# Swapping side chains on a nanobody against TrkA

The target is the RCK N-terminal domain of TrkA, a Trk system potassium uptake protein from Azorhizobium caulinodans.

Target sequence: AKRIIIGGGGNIGLYVAQELEKRNAAARIKVVESNRERAQAIAEGLSRSVVLHGDSLAREILDEAGVADSDTMIALTNDDRVNILSCLLAKQLGAQRILALVNEQGYAGFAHGLGIDAYV

Starting nanobody, numbered sequentially along the chain: EVQVVESGGGLVQPGGSLRLSCAASGFILSGFGNILGWYRQAPGNQHERVAIIIFGGNTDYPDSVKGRFTISRDNAKNTGYLQMNSLKSEDTAVYYCAAFRLDPPPAQYWGQGTQVTVSS

Structure prediction before any mutation:
């Protein structure tokens, strides 16, 4: 079974978690969301995924999410810097694959050099 | 003007060691969001990432050099280093340092390269 950590529970993060739930019944999904009220709201929109309230740059939150044993960390916040940095931290902690949403072309230019699979 | 300049390359026998330096000017290597990396390119090959260090001190290495190469940073001298031990003929390449600024405006800065040759 795939263990997937999603950083950010905004519209994109919720959508991706929901699609993963639909497409792969065995996937084990955790979403990290820094806003407490949004964390509660998105938990209602997910059937099997676990939502953690916390900062995706906080090592203790990534440890609680189980990043060290994860197959994939996907960073989907609205902040390109947070997405890049949380992916790099997750990789150091043991994530097998790191993917980031990157909106600005200046950040997209780094992603390959940093070992991140970047999506616009 | 921002610059990064490599030094310390040379000819070394297999099993030997070298330390490369990356002197940065106009750019604070330990600044929040800043990343220093070492890359290499052998003739006929693409650039390969061999080490990165982020502002908090976290590092990452590919398997090909893990355990043999160590990236570090001297914040007082604003200088990065790559300690290369147990060198092999396949480590022969031009080595580049690169600095990445995540704070806006995002930017990357590359040195001109320093040759490392491992040969009997």
């Amino acid at each position: 079974a795939k263990r997937i950590i999603i950083g950010g529970g905004g519209n994109i993060g919720l959508y991706v978690a929901q699609e993963l739930e639909k497409r792969n019944a065995a996937a084990r999904i955790k979403v990290v969301e820094s806003n407490r009220e949004r964390a509660q709201a998105i938990a209602e929109g997910l059937s099997r995924s676990v939502v953690l309230h916390g900062d995706s740059l906080a090592r203790e939150i990534l440890d609680e999410a189980g990043v060290a044993d994860s197959d994939t960390m996907i960073a989907l916040t609205n902040d390109d810097r947070v997405n890049i940095l949380s992916c790099l931290l997750a990789k150091q902690l043991g994530a097998q694959r790191i993917l980031a949403l990157v909106n600005e072309q200046g950040y997209a230019g780094f992603a390959h050099g940093l070992g991140i699979d970047a999506y616009v | 003007e921002v610059q990064v300049v490599e030094s310390g390359g040379g000819l070394v026998q297999p099993g030997g060691s070298l330390r490369l330096s990356c002197a940065a000017s106009g750019f604070i290597l330990s600044g929040f969001g800043n990343i220093l990396g070492w890359y290499r390119q052998a003739p006929g090959n693409q650039h390969e990432r061999v080490a990165i260090i982020i502002f908090g001190g976290n590092t990452d290495y590919p398997d090909s050099v893990k355990g043999r190469f160590t990236i570090s940073r001297d914040n007082a001298k604003n200088t990065g280093y790559l300690q290369m031990n147990s060198l092999k003929s396949e480590d022969t390449a031009v080595y580049y340092c690169a600095a990445f600024r995540l704070d806006p405006p995002p930017a990357q800065y590359w040195g001109q390269g320093t040759q490392v040759t491992v040969s009997s």

All structures and outcomes here are computed predictions, and none has been tested by experiment.

## P104I/Q108I

The starting nanobody is the first baseline, and this candidate puts two isoleucines into its CDR3 loop. Binder P104 rests against target R81, while binder Q108 only grazes target G109 and F110.

The P104I/Q108I variant is predicted to associate with the target less readily than the baseline, so both swaps are dropped. No reliable binding pose emerges. Losing proline's rigid ring may loosen the loop, but the effects of the two swaps cannot be separated.

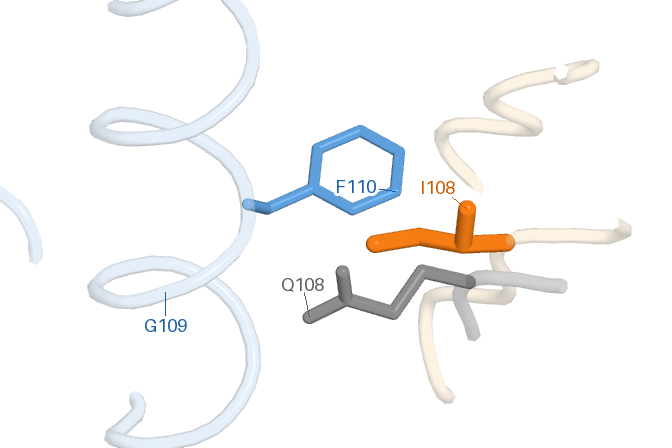
The Q108I swap beside target G109 and F110, with the old side chain in gray, the new one in orange and target residues in blue. Each close-up shows one of several predicted models, with close polar atoms joined by dashes; the text counts only contacts that most of the models share.

## D103Y

In CDR3, binder D103 forms a salt bridge with target R81. Tyrosine replaces its short, negatively charged side chain with a large, neutral ring.

With D103Y, the modelled complex seems more loosely bound, and D103 stays. The nanobody cannot be placed with confidence. A likely reason is that tyrosine offers no negative charge to pair with the target's arginine.

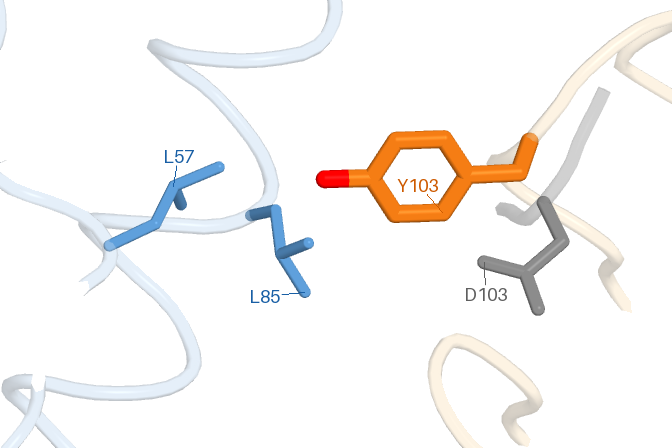
The D103Y swap, with the old binder laid onto the new pose and target L57 and L85 drawn.

## A107V

Binder A107, also in CDR3, makes only glancing contact with target F110. Valine adds two methyl groups and a branch next to the backbone.

As I read the prediction, A107V is a loss for binding, and it is set aside. The pose is too uncertain to assign new contacts. Since alanine touches so little of the target, the cost may lie in how valine affects the loop's shape.

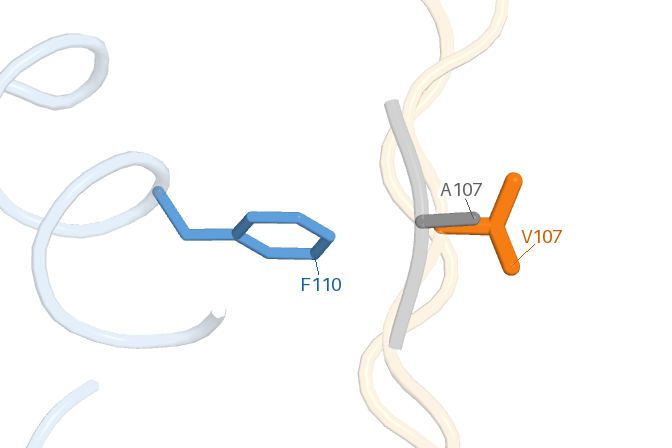
The A107V swap beside target F110.

## A107G

This candidate trims binder A107 to glycine, removing the methyl group from a residue that brushes target F110.

Of the two, the baseline and the A107G variant, the better predicted binder is the baseline, which is retained. The variant finds no dependable pose. Glycine allows more backbone conformations, which could make CDR3 harder to hold in its binding shape.

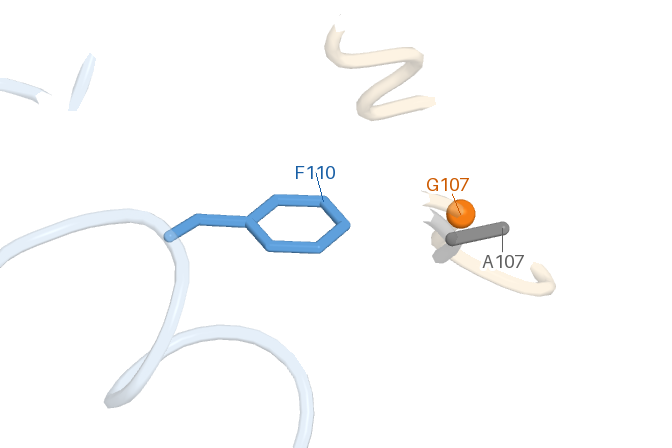
The A107G swap beside target F110.

## F55Y

In CDR2, binder F55 lies against L85 on a target helix. Tyrosine keeps the aromatic ring and adds a hydroxyl at its tip.

In silico, the F55Y variant's affinity improves greatly over the baseline, and it becomes the new baseline. Y55 still lies against target L85. Elsewhere, binder I35 and I52 gain contact with target L88, and binder L102 takes over from P104 in packing against target R81. The polar tip may favor a different seating of the nanobody that brings more hydrophobic side chains onto the helix.

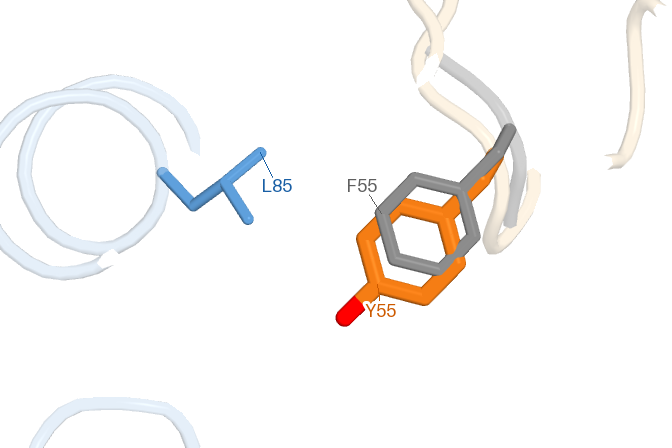
The F55Y swap beside target L85.

## L102W

Binder L102 in CDR3 nestles among target R81, I84, L85, Y107 and F110, and its backbone hydrogen-bonds to target Y107. Tryptophan is also hydrophobic, but larger and flatter.

The L102W variant is predicted to associate far less readily than the baseline and is discarded. It yields no trustworthy pose. The space among these target residues probably accommodates a leucine but not a rigid double ring.

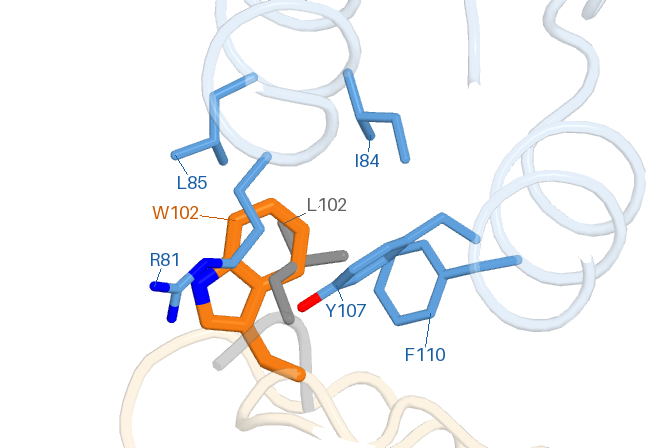
The L102W swap among target R81, I84, L85, Y107 and F110.

## R101I

Binder R101, the preceding CDR3 residue, only skims target F110. Isoleucine exchanges its long, positive side chain for a compact hydrophobic one.

With R101I, the modelled complex seems about as tightly bound, so the baseline keeps R101. Isoleucine makes the same marginal contact, which suggests that neither side chain contributes much directly. Binder F32 picks up target L57 and L85, and binder I35 also reaches L85, with no evident net benefit.

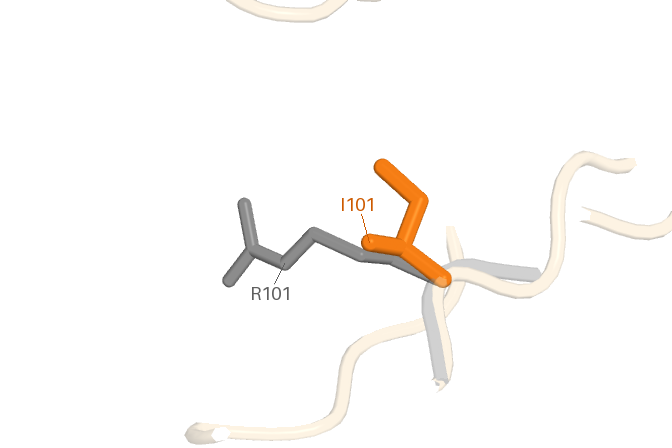
The R101I swap, with no target residue close enough to be drawn.

## P106A

Binder P106 in CDR3 sits against target G106, Y107 and F110. Alanine removes the ring and frees the backbone.

On my reading, P106A is a predicted loss for binding, and proline stays. A106 retains only the contact with target Y107. Binder F32 gains target L57 and L85, and binder I35 gains L85, but these do not appear to compensate. The proline ring probably both covers this patch and steadies the loop.

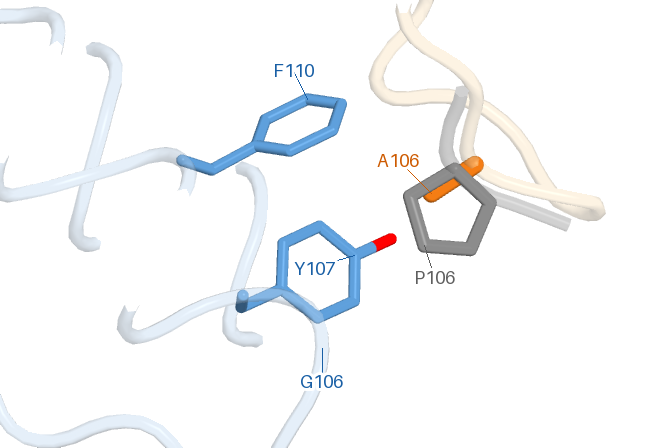
The P106A swap beside target G106, Y107 and F110.

## I28P/G31A

Binder I28 and G31 lie in CDR1, and neither touches the target consistently. Proline and alanine each permit fewer backbone conformations than the residue they replace.

Between the baseline and the I28P/G31A variant, the better predicted binder is the variant, and both swaps are carried forward. Neither new residue makes a lasting target contact. Nearby, binder F32 gains target L57 and L85, while binder I35 trades target L88 for L85.

The same gains appear with R101I and P106A, so contacts alone do not explain this result. A stiffer CDR1 may pay a smaller price for settling onto the target, though neither swap can be credited individually.

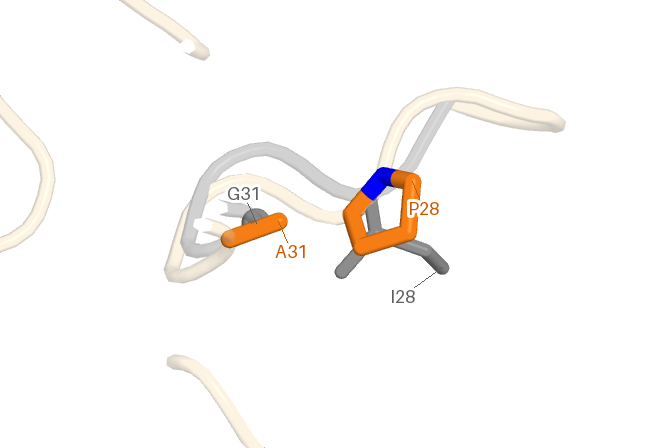
The I28P/G31A swaps, with no target residue close enough to be drawn.

## A107D

This candidate places a negative charge at binder A107, on the fringe of target F110.

In silico, the A107D variant's affinity is on par with the baseline, and the swap is not kept. Aspartate likewise only grazes F110, while binder I35 shifts from target L85 back to L88. The charge may be tolerated because it can remain exposed to water.

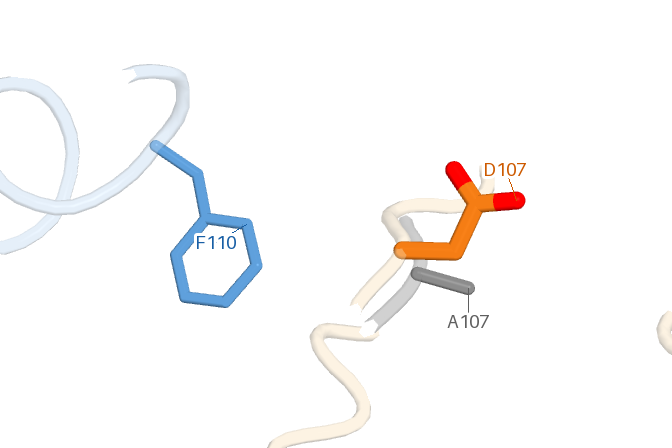
The A107D swap beside target F110.

## N58D

Binder N58 in CDR2 rests on target Q92 and hydrogen-bonds to it. Aspartate has nearly the same shape but carries a negative charge.

The N58D variant is predicted to associate about as readily as the baseline, so N58 remains. D58 forms a salt bridge with target R59 and leans on target L89. Binder F32 gains target R81, but binder I35 loses target L85 and binder Q108 loses target F110. The salt bridge seems to be part of an even trade, perhaps also offset by the cost of drawing charges out of water.

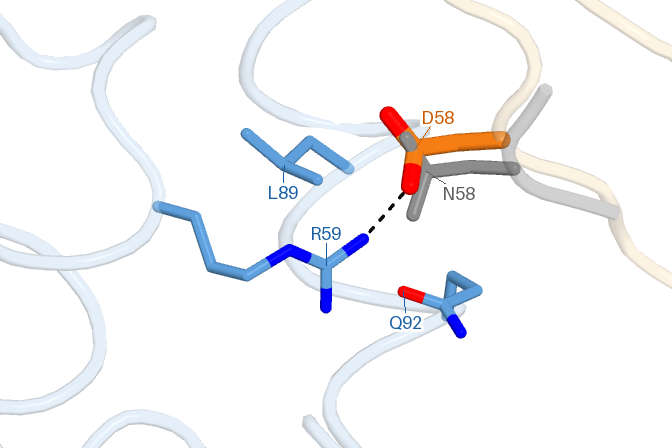
The N58D swap with target R59, L89 and Q92.

## A107W

Here binder A107, still at the edge of target F110, becomes tryptophan, the largest aromatic residue.

With A107W, the modelled complex seems more loosely bound, and alanine is retained. Despite its size, W107 hardly meets F110. Binder R49 gains a hydrogen bond to the backbone of target G113, and binder I52 reaches target L114. However, binder Y39 loses its packing against target G113, and binder Y55 comes off target L85. The bulky ring may nudge the whole nanobody into a less favorable seating.

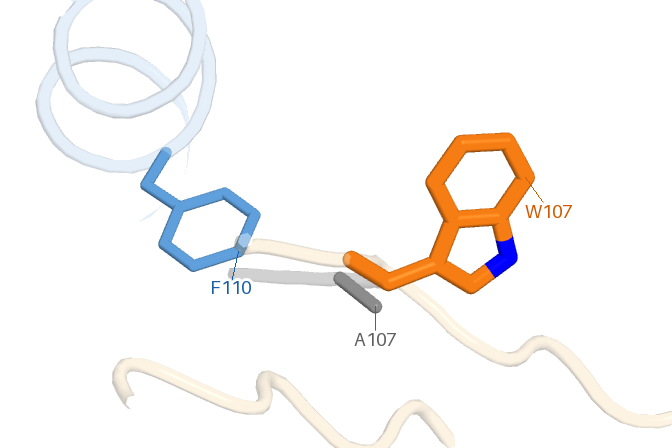
The A107W swap beside target F110.

## I52M

Binder I52 in CDR2 contacts L88 on the target helix. Methionine is similarly hydrophobic, but longer, unbranched and more flexible.

The way I see it, I52M is a predicted gain for binding, and it joins the baseline. M52 keeps the contact with target L88, while binder framework residue R49 loses its contact with target L114. No new partner accounts for the gain, though methionine may mold itself to the leucine more comfortably.

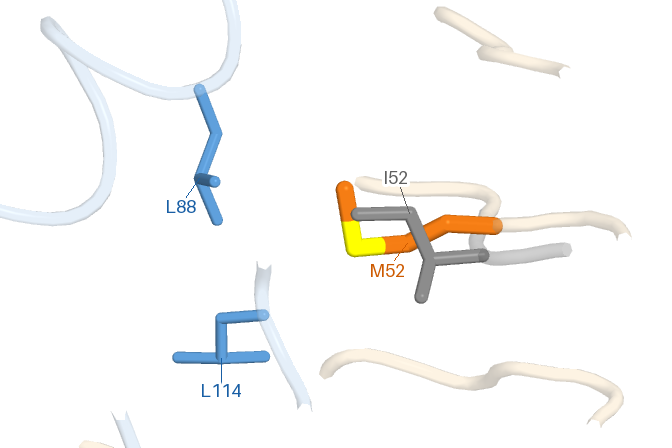
The I52M swap with target L88 and L114.

## Y55F

In the current baseline, binder Y55 lies against target L57 and L85 and hydrogen-bonds to the backbone of L57. This swap removes the hydroxyl, restoring the original phenylalanine in a changed setting.

Of the baseline and the Y55F variant, the better predicted binder is the baseline by a wide margin, so Y55 stays. F55 touches target L85 and L89 but has neither interaction with L57. Binder I54 and N58 engage target Q92, while binder I35, M52 and I54 lose target L85, L88 and L89, respectively.

Together with F55Y, this points to the hydroxyl as the important feature. Its hydrogen bond plausibly holds CDR2 in register, although that bond is not seen when tyrosine is first introduced.

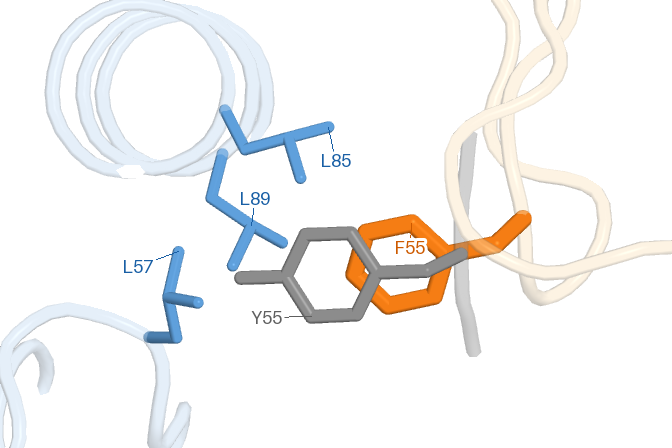
The Y55F swap with target L57, L85 and L89.

## D103E/Q108S

In CDR3, binder D103 pairs with target R81, and binder Q108 now rests on target F110. Glutamate lengthens the acidic side chain by one carbon, and serine shortens the polar one.

In silico, the D103E/Q108S variant's affinity declines relative to the baseline, and neither swap is kept. E103 loses the salt bridge and only brushes target R81 and Y107, whereas S108 still contacts target F110. Binder P104 regains target R81, but binder Y55 and N58 lose their packing against target L57 and L89, respectively. The broken salt bridge is the likelier cause, in keeping with D103Y, but a cost from serine cannot be excluded.

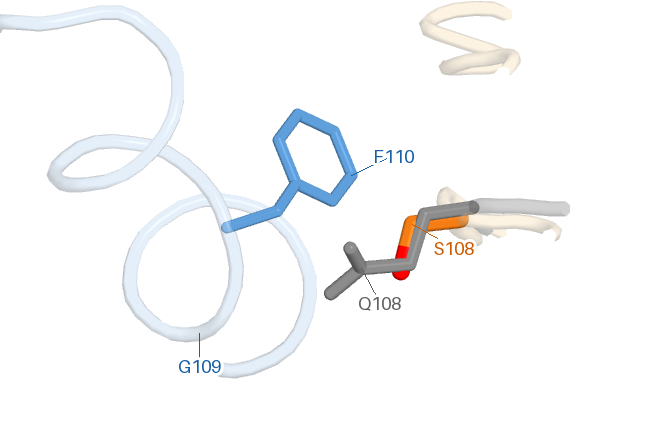
The Q108S swap beside target G109 and F110.

## G57D

Binder G57 in CDR2 has no persistent contact with the target. Aspartate gives it a short, charged side chain.

The G57D variant is predicted to associate about as readily as the baseline, which stays unchanged. D57 also finds no steady partner and probably faces water. In CDR3, binder Q108 gains a hydrogen bond to the backbone of target G109, without a clear benefit.

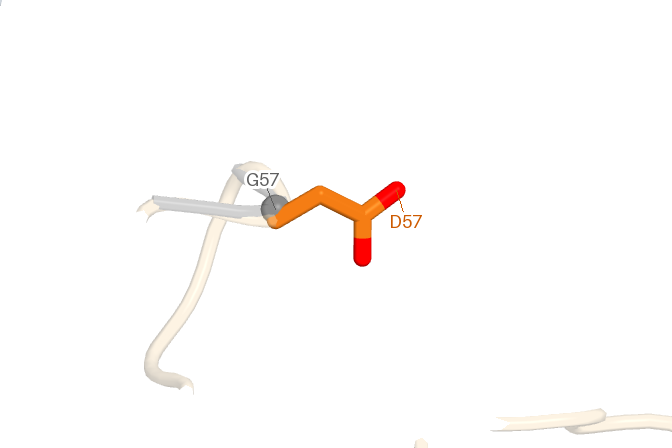
The G57D swap, with no target residue close enough to be drawn.

## The resulting design: I28P/G31A/I52M/F55Y

The best design carries I28P/G31A/I52M/F55Y. It is predicted to bind far better than the starting nanobody, with moderate confidence in the modelled interface.

Final sequence: EVQVVESGGGLVQPGGSLRLSCAASGFPLSAFGNILGWYRQAPGNQHERVAMIIYGGNTDYPDSVKGRFTISRDNAKNTGYLQMNSLKSEDTAVYYCAAFRLDPPPAQYWGQGTQVTVSS

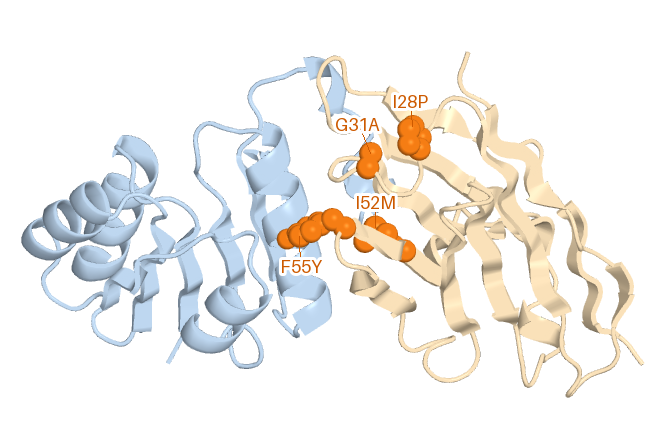
The whole final complex, with the target in pale blue, the binder in pale orange and the side chains changed by I28P/G31A/I52M/F55Y as orange spheres.

## What this target wants from a binder

The predictions favor close-fitting hydrophobic coverage of two target patches. Binder F32, I35, M52, I54 and Y55 cover the leucine-rich surface formed by target L57, L85, L88 and L89, with methionine preferred over isoleucine at binder position 52. Binder F100, P106 and Q108 cover the region around target Y107, F110 and L114. Binder L102 spans both patches, and leucine suits that space far better than tryptophan.

A few polar contacts accompany this packing. The clearest preference is for tyrosine at binder position 55, which bonds to the backbone of target L57. Aspartate is favored at binder position 103, opposite target R81. Binder N58 ends up hydrogen-bonded to target R59, and aspartate there fares about as well on an earlier baseline. Binder framework residue Y39 bonds to the backbone of target G113, though no swap tests it.

The predictions also favor proline at binder position 106 and the P28/A31 pair in CDR1, possibly because they restrain the loops. They argue against removing the binder's Y55 hydroxyl, crowding position 102, giving up the D103 salt bridge or introducing P104I/Q108I. At binder position 107, they accept alanine or aspartate and disfavor glycine, valine and tryptophan.